Client: My target is a bacterial four-helix bundle protein: MVRDNVIKNKTFEFAKEIVYLYKVLVSKNEFVLSKQLLRAGTSIGANVRESEHAQSKADFIHKLSISLKEANETDYWLDLLFETNYLTNDEFQNVKDKNIEILRILTSIINTSKINNF

My starting design is an 81-residue minibinder: MSKKEKWKKIQKLLRKYRDRLLDLLDEGKATTDEAVAVINELAEEIKKDPDLTPEELRKLGEERIKEIEEAAERRARRRRR

Folding the sequences together gives this model.
């Protein structure tokens, strides 16, 4: 089971930053890719919260794997928005670094959860 | 102890130390690099040594956490000056 405080809190704080970044993109008249970023970036925490209600270890791993998939998709949208000049370096780097941190923590939790099945 | 019982203890200890390392990260006492590195080290020891005992894992986990806590205390003293 995912710890109640660490990854849950980090992904919720990240979701708030994604909502903020979405608002910035809307203010720059970017209305298409920003919606993709918003969906993927806020879904990370939503799936972390669903993993707390998992019915088995396999279900837990599955829910966190969905979170990881969404974090990887978020990484893609951030890179694309930056490379197309919709984000300043500061806007991009702050959110990018936090997404990478989440990716690393999620990967560690998933990998350690799989070990006892070997 | 049966092989199944040994593996249950090993998994429980791994989760315990993973959770403690994530607590240290949340408290600002570990960097992400430090926490992830130790979590991955513990996982690697389990995978590479099928004869690893729960006590060996506990000893390693406690040693690594102590190192992180000591480093964090040194950083905290420097910041408070």

Where do they meet?

Consultant: Mainly along the target helix running from E101 to I115, and beside it at target V6 and K10. The binder's first helix presents W7, L14, R18, L22, L25 and D26, and its second presents T32, D33 and V36. Every structure and binding outcome here comes from computation, not experiment.

Client: Is the L14Y variant predicted to strengthen or weaken binding?

Consultant: To weaken it greatly. Binder L14 rests against target T112, and with tyrosine there is no reliable docking. The larger ring may not fit between the helices.

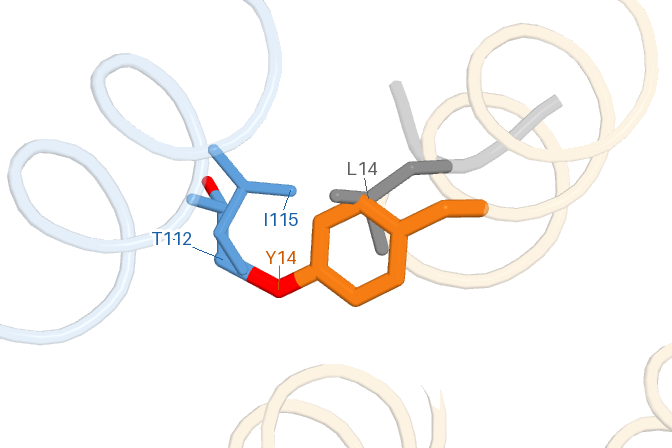
L14Y beside target T112 and I115, with the old side chain gray, the new one orange and target residues blue. Here and below, any dashes link polar atoms that lie close in one sampled model; the text counts only contacts that most of the models share.

Client: Is binding worse or better with L14T/R18T/D26I?

Consultant: Far worse, by prediction. Binder R18 hydrogen-bonds to target T112 and S113, while L14 and D26 lie against target T112 and V6, respectively. Threonine probably lacks arginine's reach, but the variant has no dependable pose, and the three effects cannot be separated.

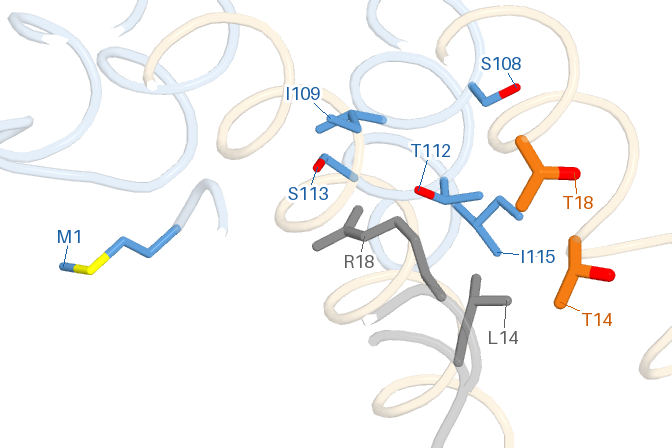
R18T and L14T overlaid on the earlier pose, near target I109, T112 and S113.

Client: Is R18V/V36L harmful or helpful to the complex?

Consultant: Predicted to be very harmful, leaving the placement uncertain. Valine cannot make R18's side-chain hydrogen bonds, and leucine adds bulk where binder V36 meets target R104. Either could be responsible.

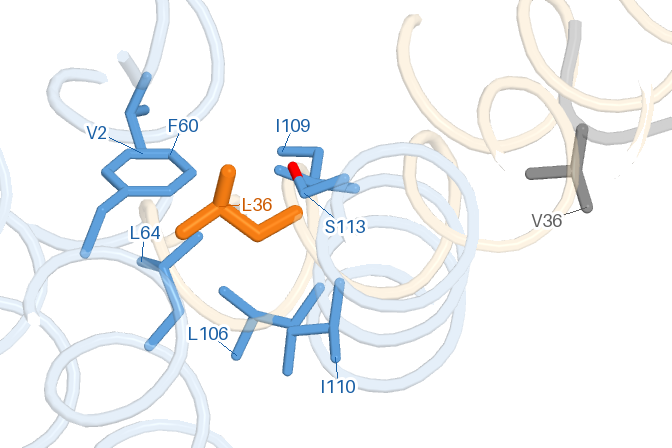
V36L overlaid on the earlier pose, with target L106, I109 and I110.

Client: What would you expect from L14Q/T32R?

Consultant: Expect much weaker binding, with no clear docking. Glutamine makes the contact with target T112 polar, and arginine replaces a compact threonine that hydrogen-bonds to target E101. Both plausibly disturb a close fit.

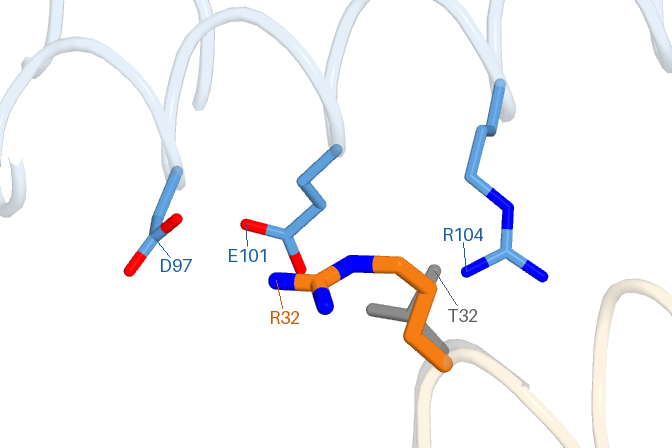
T32R overlaid on the earlier pose, near target D97, E101 and R104.

Client: Is D23L predicted to strengthen or weaken binding?

Consultant: To strengthen it, so this becomes the working design. This first-helix position only grazes target V6 before and after, so the contacts don't explain the gain. Leucine may suit the edge of a nonpolar patch better than a charge does.

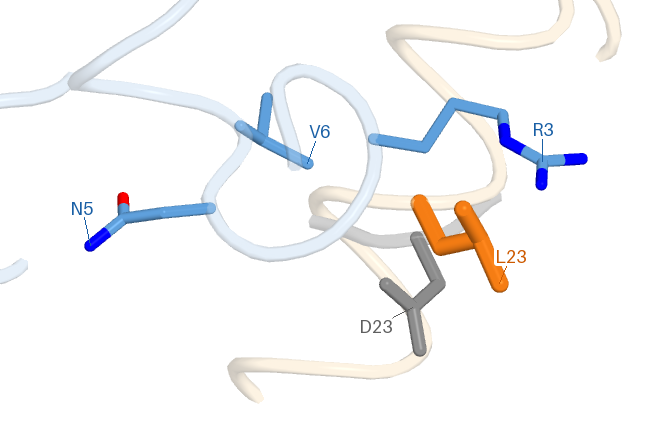
D23L with target R3, N5 and V6.

Client: From there, is binding worse or better with D26E?

Consultant: Predicted to be worse, so D26 stays. Glutamate keeps the charge and adds a carbon, and both residues sit against target V6. The contacts offer no clear reason for the decline.

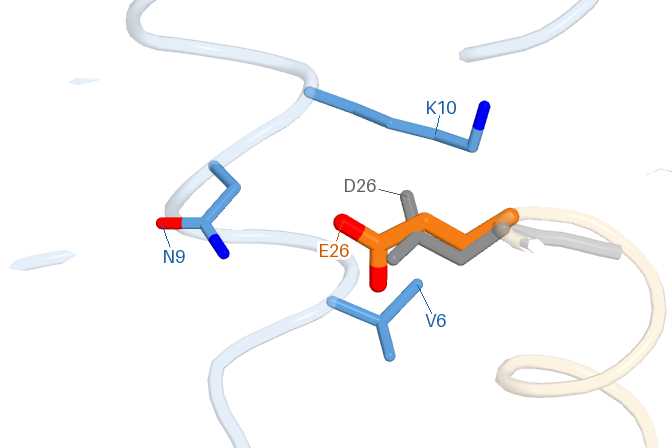
D26E with target V6, N9 and K10.

Client: Is L14F/L25F harmful or helpful?

Consultant: Very harmful in the prediction, which finds no convincing arrangement. Binder L14 meets target T112, and L25 nestles against target K10 and I105. Phenylalanine is still hydrophobic, which suggests that size or shape matters at one or both positions.

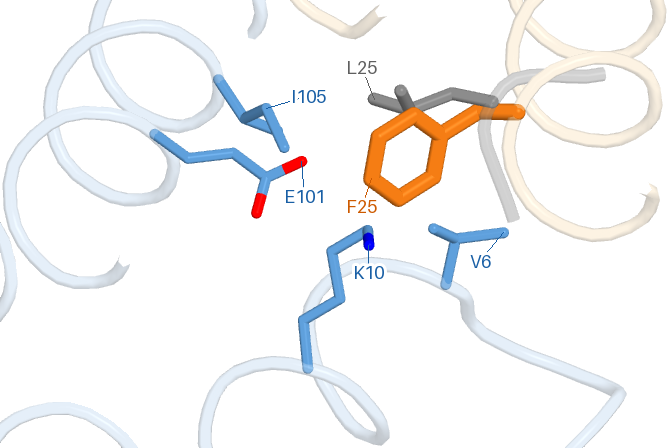
L25F overlaid on the earlier pose, near target V6, K10 and I105.

Client: What would you expect if W7Q were applied?

Consultant: Much weaker binding is expected. Binder W7, early in the first helix, covers target I115. Glutamine offers far less nonpolar surface, which may be why the variant cannot be placed reliably.

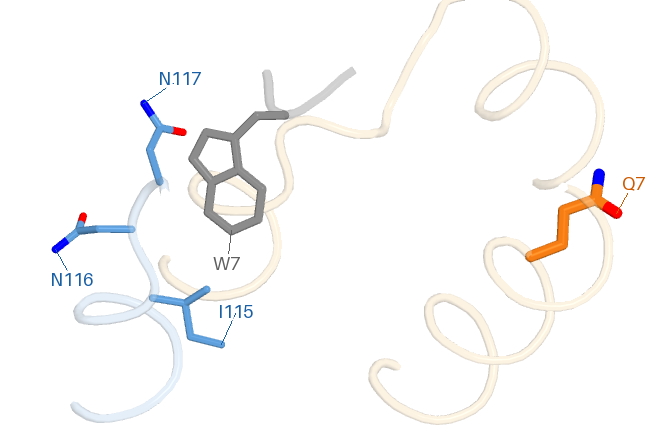
W7Q overlaid on the earlier pose, near target I115, N116 and N117.

Client: Is T32R alone predicted to strengthen or weaken binding?

Consultant: To weaken it sharply, with no trustworthy pose. Binder T32 both presses against target E101 and hydrogen-bonds to it. Arginine offers a complementary charge, but it may be too long here, or be repelled by nearby target R104.

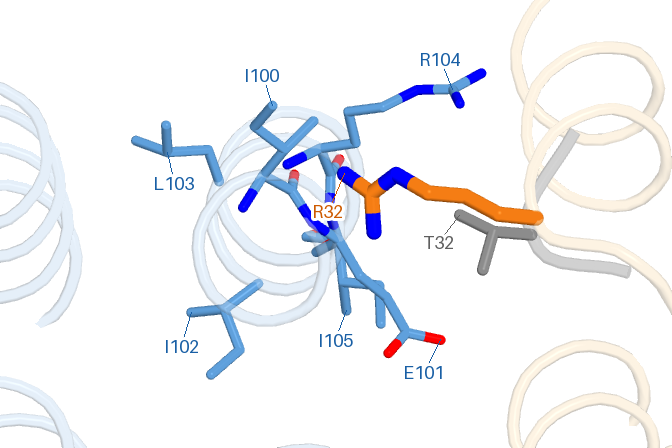
T32R overlaid on the earlier pose, near target E101, R104 and I105.

Client: Is binding worse or better with W7R/Q11A/A37S?

Consultant: Better, as modelled, and all three join the working design. R7 gives up tryptophan's contact with target I115 and just brushes target F118. A11 settles against target N116, which glutamine only skimmed, and S37 lightly touches target R104. Binder L14 now also reaches target I115. Perhaps the small alanine lets the helix draw closer and makes tryptophan dispensable, though no mutation is isolated.

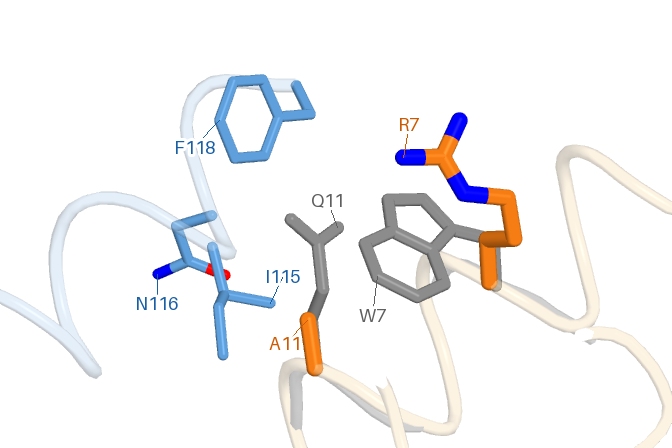
W7R and Q11A near target I115, N116 and F118, with the old binder overlaid on the new pose.

Client: Is R18Q/A43T harmful or helpful?

Consultant: Predicted to be very harmful, with docking unresolved. In the working design, R18 hydrogen-bonds to the backbone of target I109 as well as to T112 and S113, while binder A43 hardly reaches target I115. The shorter, neutral glutamine probably cannot maintain that network, although threonine could contribute to the loss.

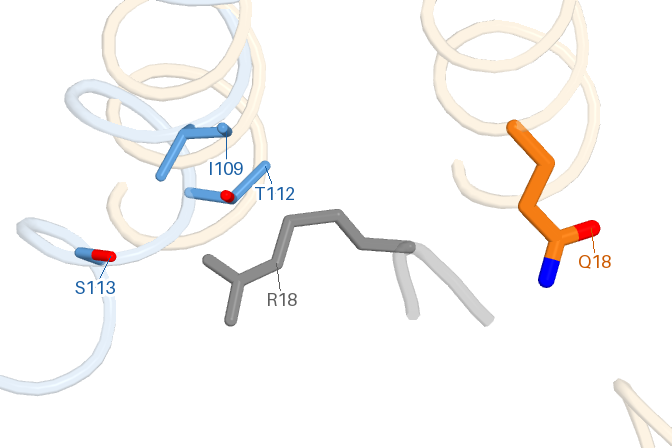
R18Q overlaid on the earlier pose, near target I109, T112 and S113.

Client: What would you expect from L14S/R18Y?

Consultant: Expect far weaker binding and no settled pose. Serine is probably too small to cover target T112 and I115 as L14 does, and tyrosine's rigid ring and lone hydroxyl are a poor substitute for arginine's spread of hydrogen-bond donors.

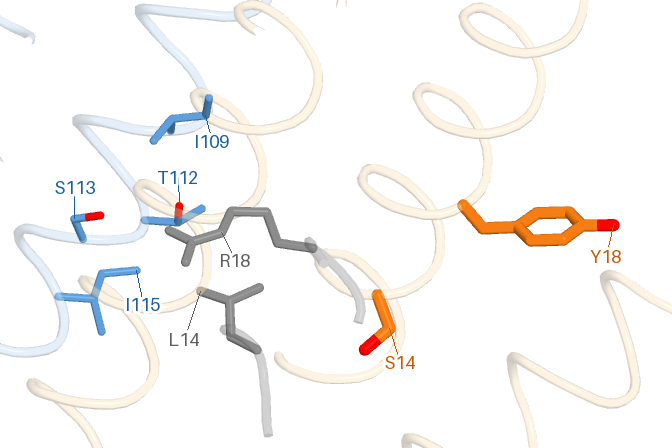
R18Y and L14S overlaid on the earlier pose, near target I109, T112, S113 and I115.

Client: Is R15S/A43V predicted to strengthen or weaken binding?

Consultant: To weaken it greatly. Binder R15 lies near target K57, so removing its positive charge might seem attractive, yet the variant has no reliable placement. Arginine may provide support that serine cannot, or valine may fit poorly near target I115. The contacts don't settle it.

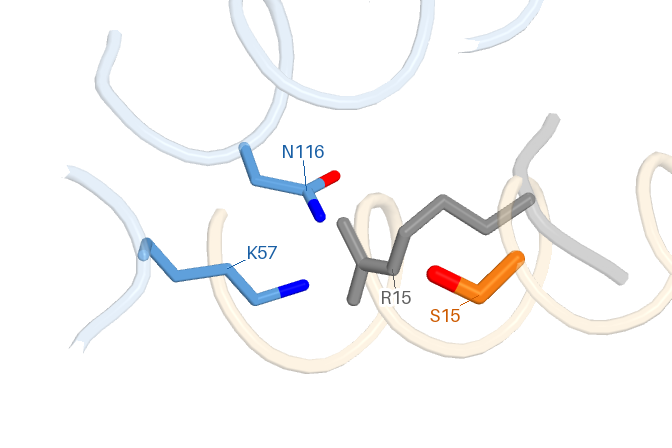
R15S with target K57 and N116.

Client: Is binding worse or better with D26E/R81Q?

Consultant: Predicted to be better, and both are kept. E26 lies against target V6 as aspartate does, and the binder's last residue, 81, makes no lasting target contact in either form. D26E alone is unfavorable in the earlier background, so R81Q or the intervening mutations may matter, but the contacts leave the gain unexplained.

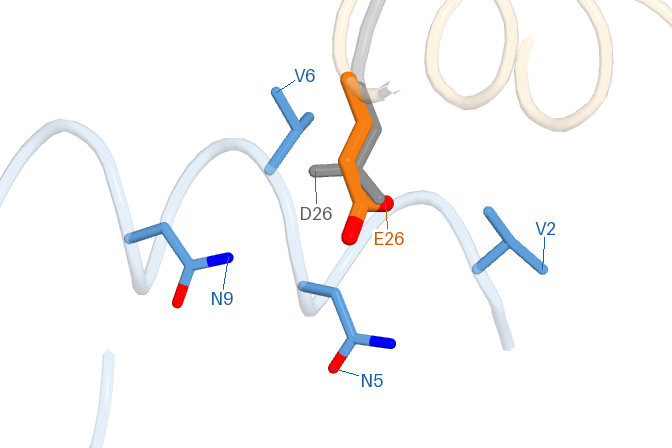
D26E with target N5, V6 and N9.

Client: Is A11N/N40Y harmful or helpful?

Consultant: Very harmful, by prediction, with no well-defined complex. Binder A11 sits against target I115 and N116, and N40, in the second helix, hydrogen-bonds to target S108. Both replacements are larger, so crowding or loss of that bond could be the cause.

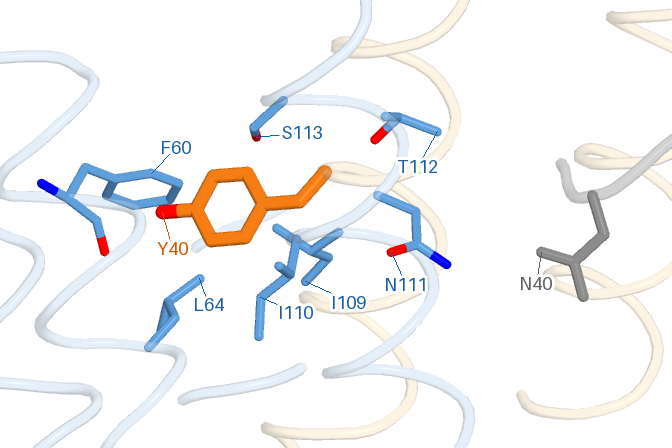
N40Y overlaid on the earlier pose, with target I109, N111 and T112.

Client: What would you expect with R7Y/A43T?

Consultant: Expect much weaker binding, with the binder's position uncertain. R7 only skims target N116 and F118, and A43 only skims target I115, so these contacts don't explain so large a loss. An aromatic ring at binder position 7 may no longer suit this arrangement.

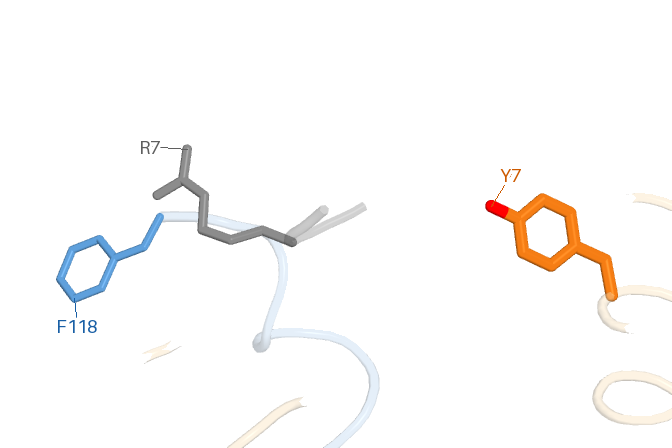
R7Y overlaid on the earlier pose, near target F118.

Client: Is R18G/N40Q predicted to strengthen or weaken binding?

Consultant: To weaken it severely, with no credible docking. Glycine removes the side chain that bonds to target I109, T112 and S113, and it tends to loosen helices. Glutamine keeps N40's amide but may carry it past target S108.

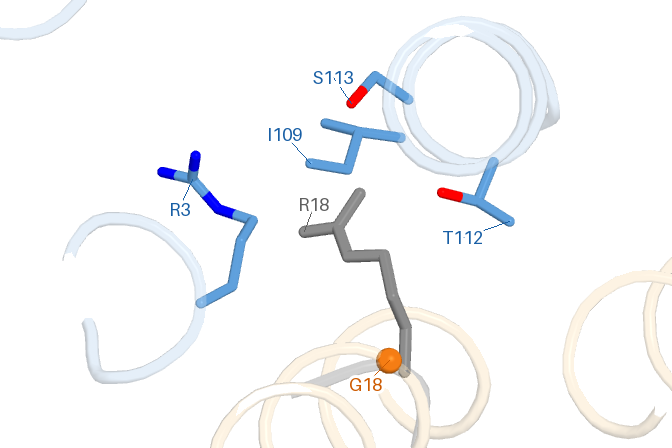
R18G overlaid on the earlier pose, near target I109, T112 and S113.

Client: Is binding worse or better with A43T/I46V?

Consultant: Better in the prediction, and both enter the working design. T43 rests against target I115, which alanine scarcely reached. V46 now grazes that residue, and binder K47 also comes to lie against it, so the second helix seems to enclose it more fully. Neither mutation earns sole credit, but the result suggests that the earlier losses with A43T owe more to its partners, R18Q and R7Y.

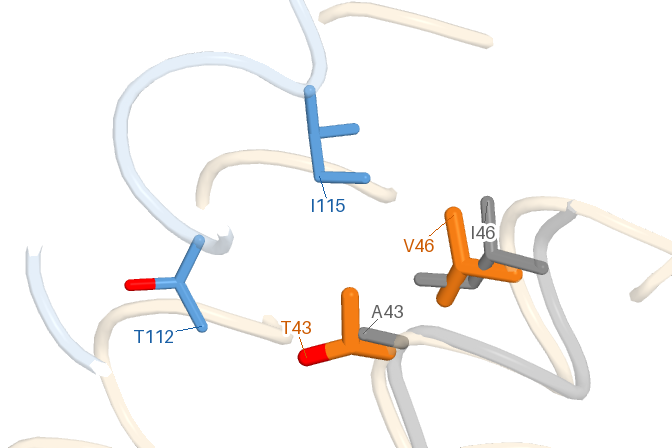
A43T and I46V with target T112 and I115.

Client: Is V36R/K47L harmful or helpful?

Consultant: Predicted to be very harmful, with no dependable pose, so neither is kept. Binder V36 fits against target R104 and I105, where arginine would add bulk and a like charge. Leucine may also fail to reach target I115 as K47's long chain does.

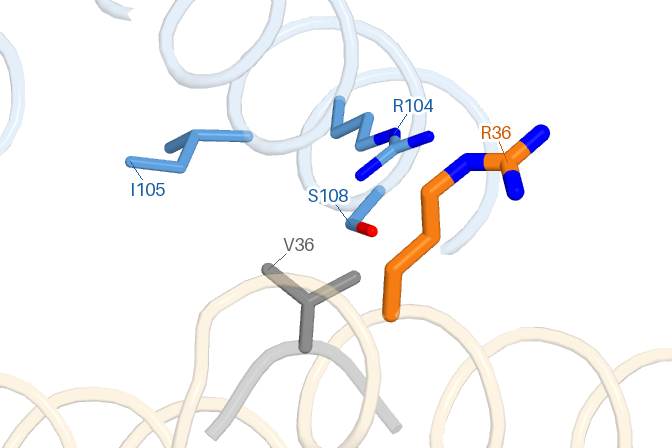
V36R with target R104, I105 and S108.

Client: Which design comes out best overall?

Consultant: The one carrying W7R/Q11A/D23L/D26E/A37S/A43T/I46V/R81Q. It has a confidently modelled interface and is predicted to bind far better than the start.

Its sequence is: MSKKEKRKKIAKLLRKYRDRLLLLLEEGKATTDEAVSVINELTEEVKKDPDLTPEELRKLGEERIKEIEEAAERRARRRRQ

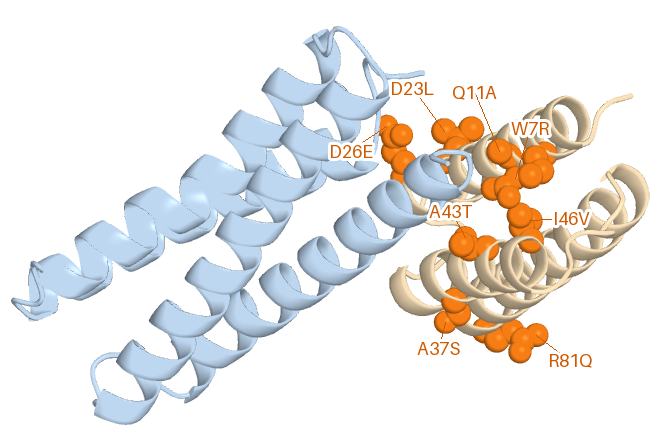
The final complex, with the target pale blue, the binder pale orange and side chains that differ from the start as orange spheres.

Client: What does this target want from a binder?

Consultant: The predictions favor arginine at binder position 18, hydrogen-bonding to target I109, T112 and S113. Every variant replacing it fares far worse, though each carries other mutations too. Around it they favor aliphatic side chains: L14 against target T112 and I115, L22 and L25 over target V6, I105 and I109, and V36 against target R104 and I105.

On the second helix, the favored design keeps short polar partners: T32 for target E101, D33 in a salt bridge with target R104, and N40 for target S108. The case for binder L22 and D33 rests on modelled contacts alone. Target I115 appears best surrounded by binder A11, L14, T43 and K47.

The predictions argue against tyrosine at binder position 14, arginine at 32, and uncovering target I115 without replacement packing. Less certainly, since those mutations come in pairs, they also disfavor extra bulk at binder positions 11, 25, 36 and 40.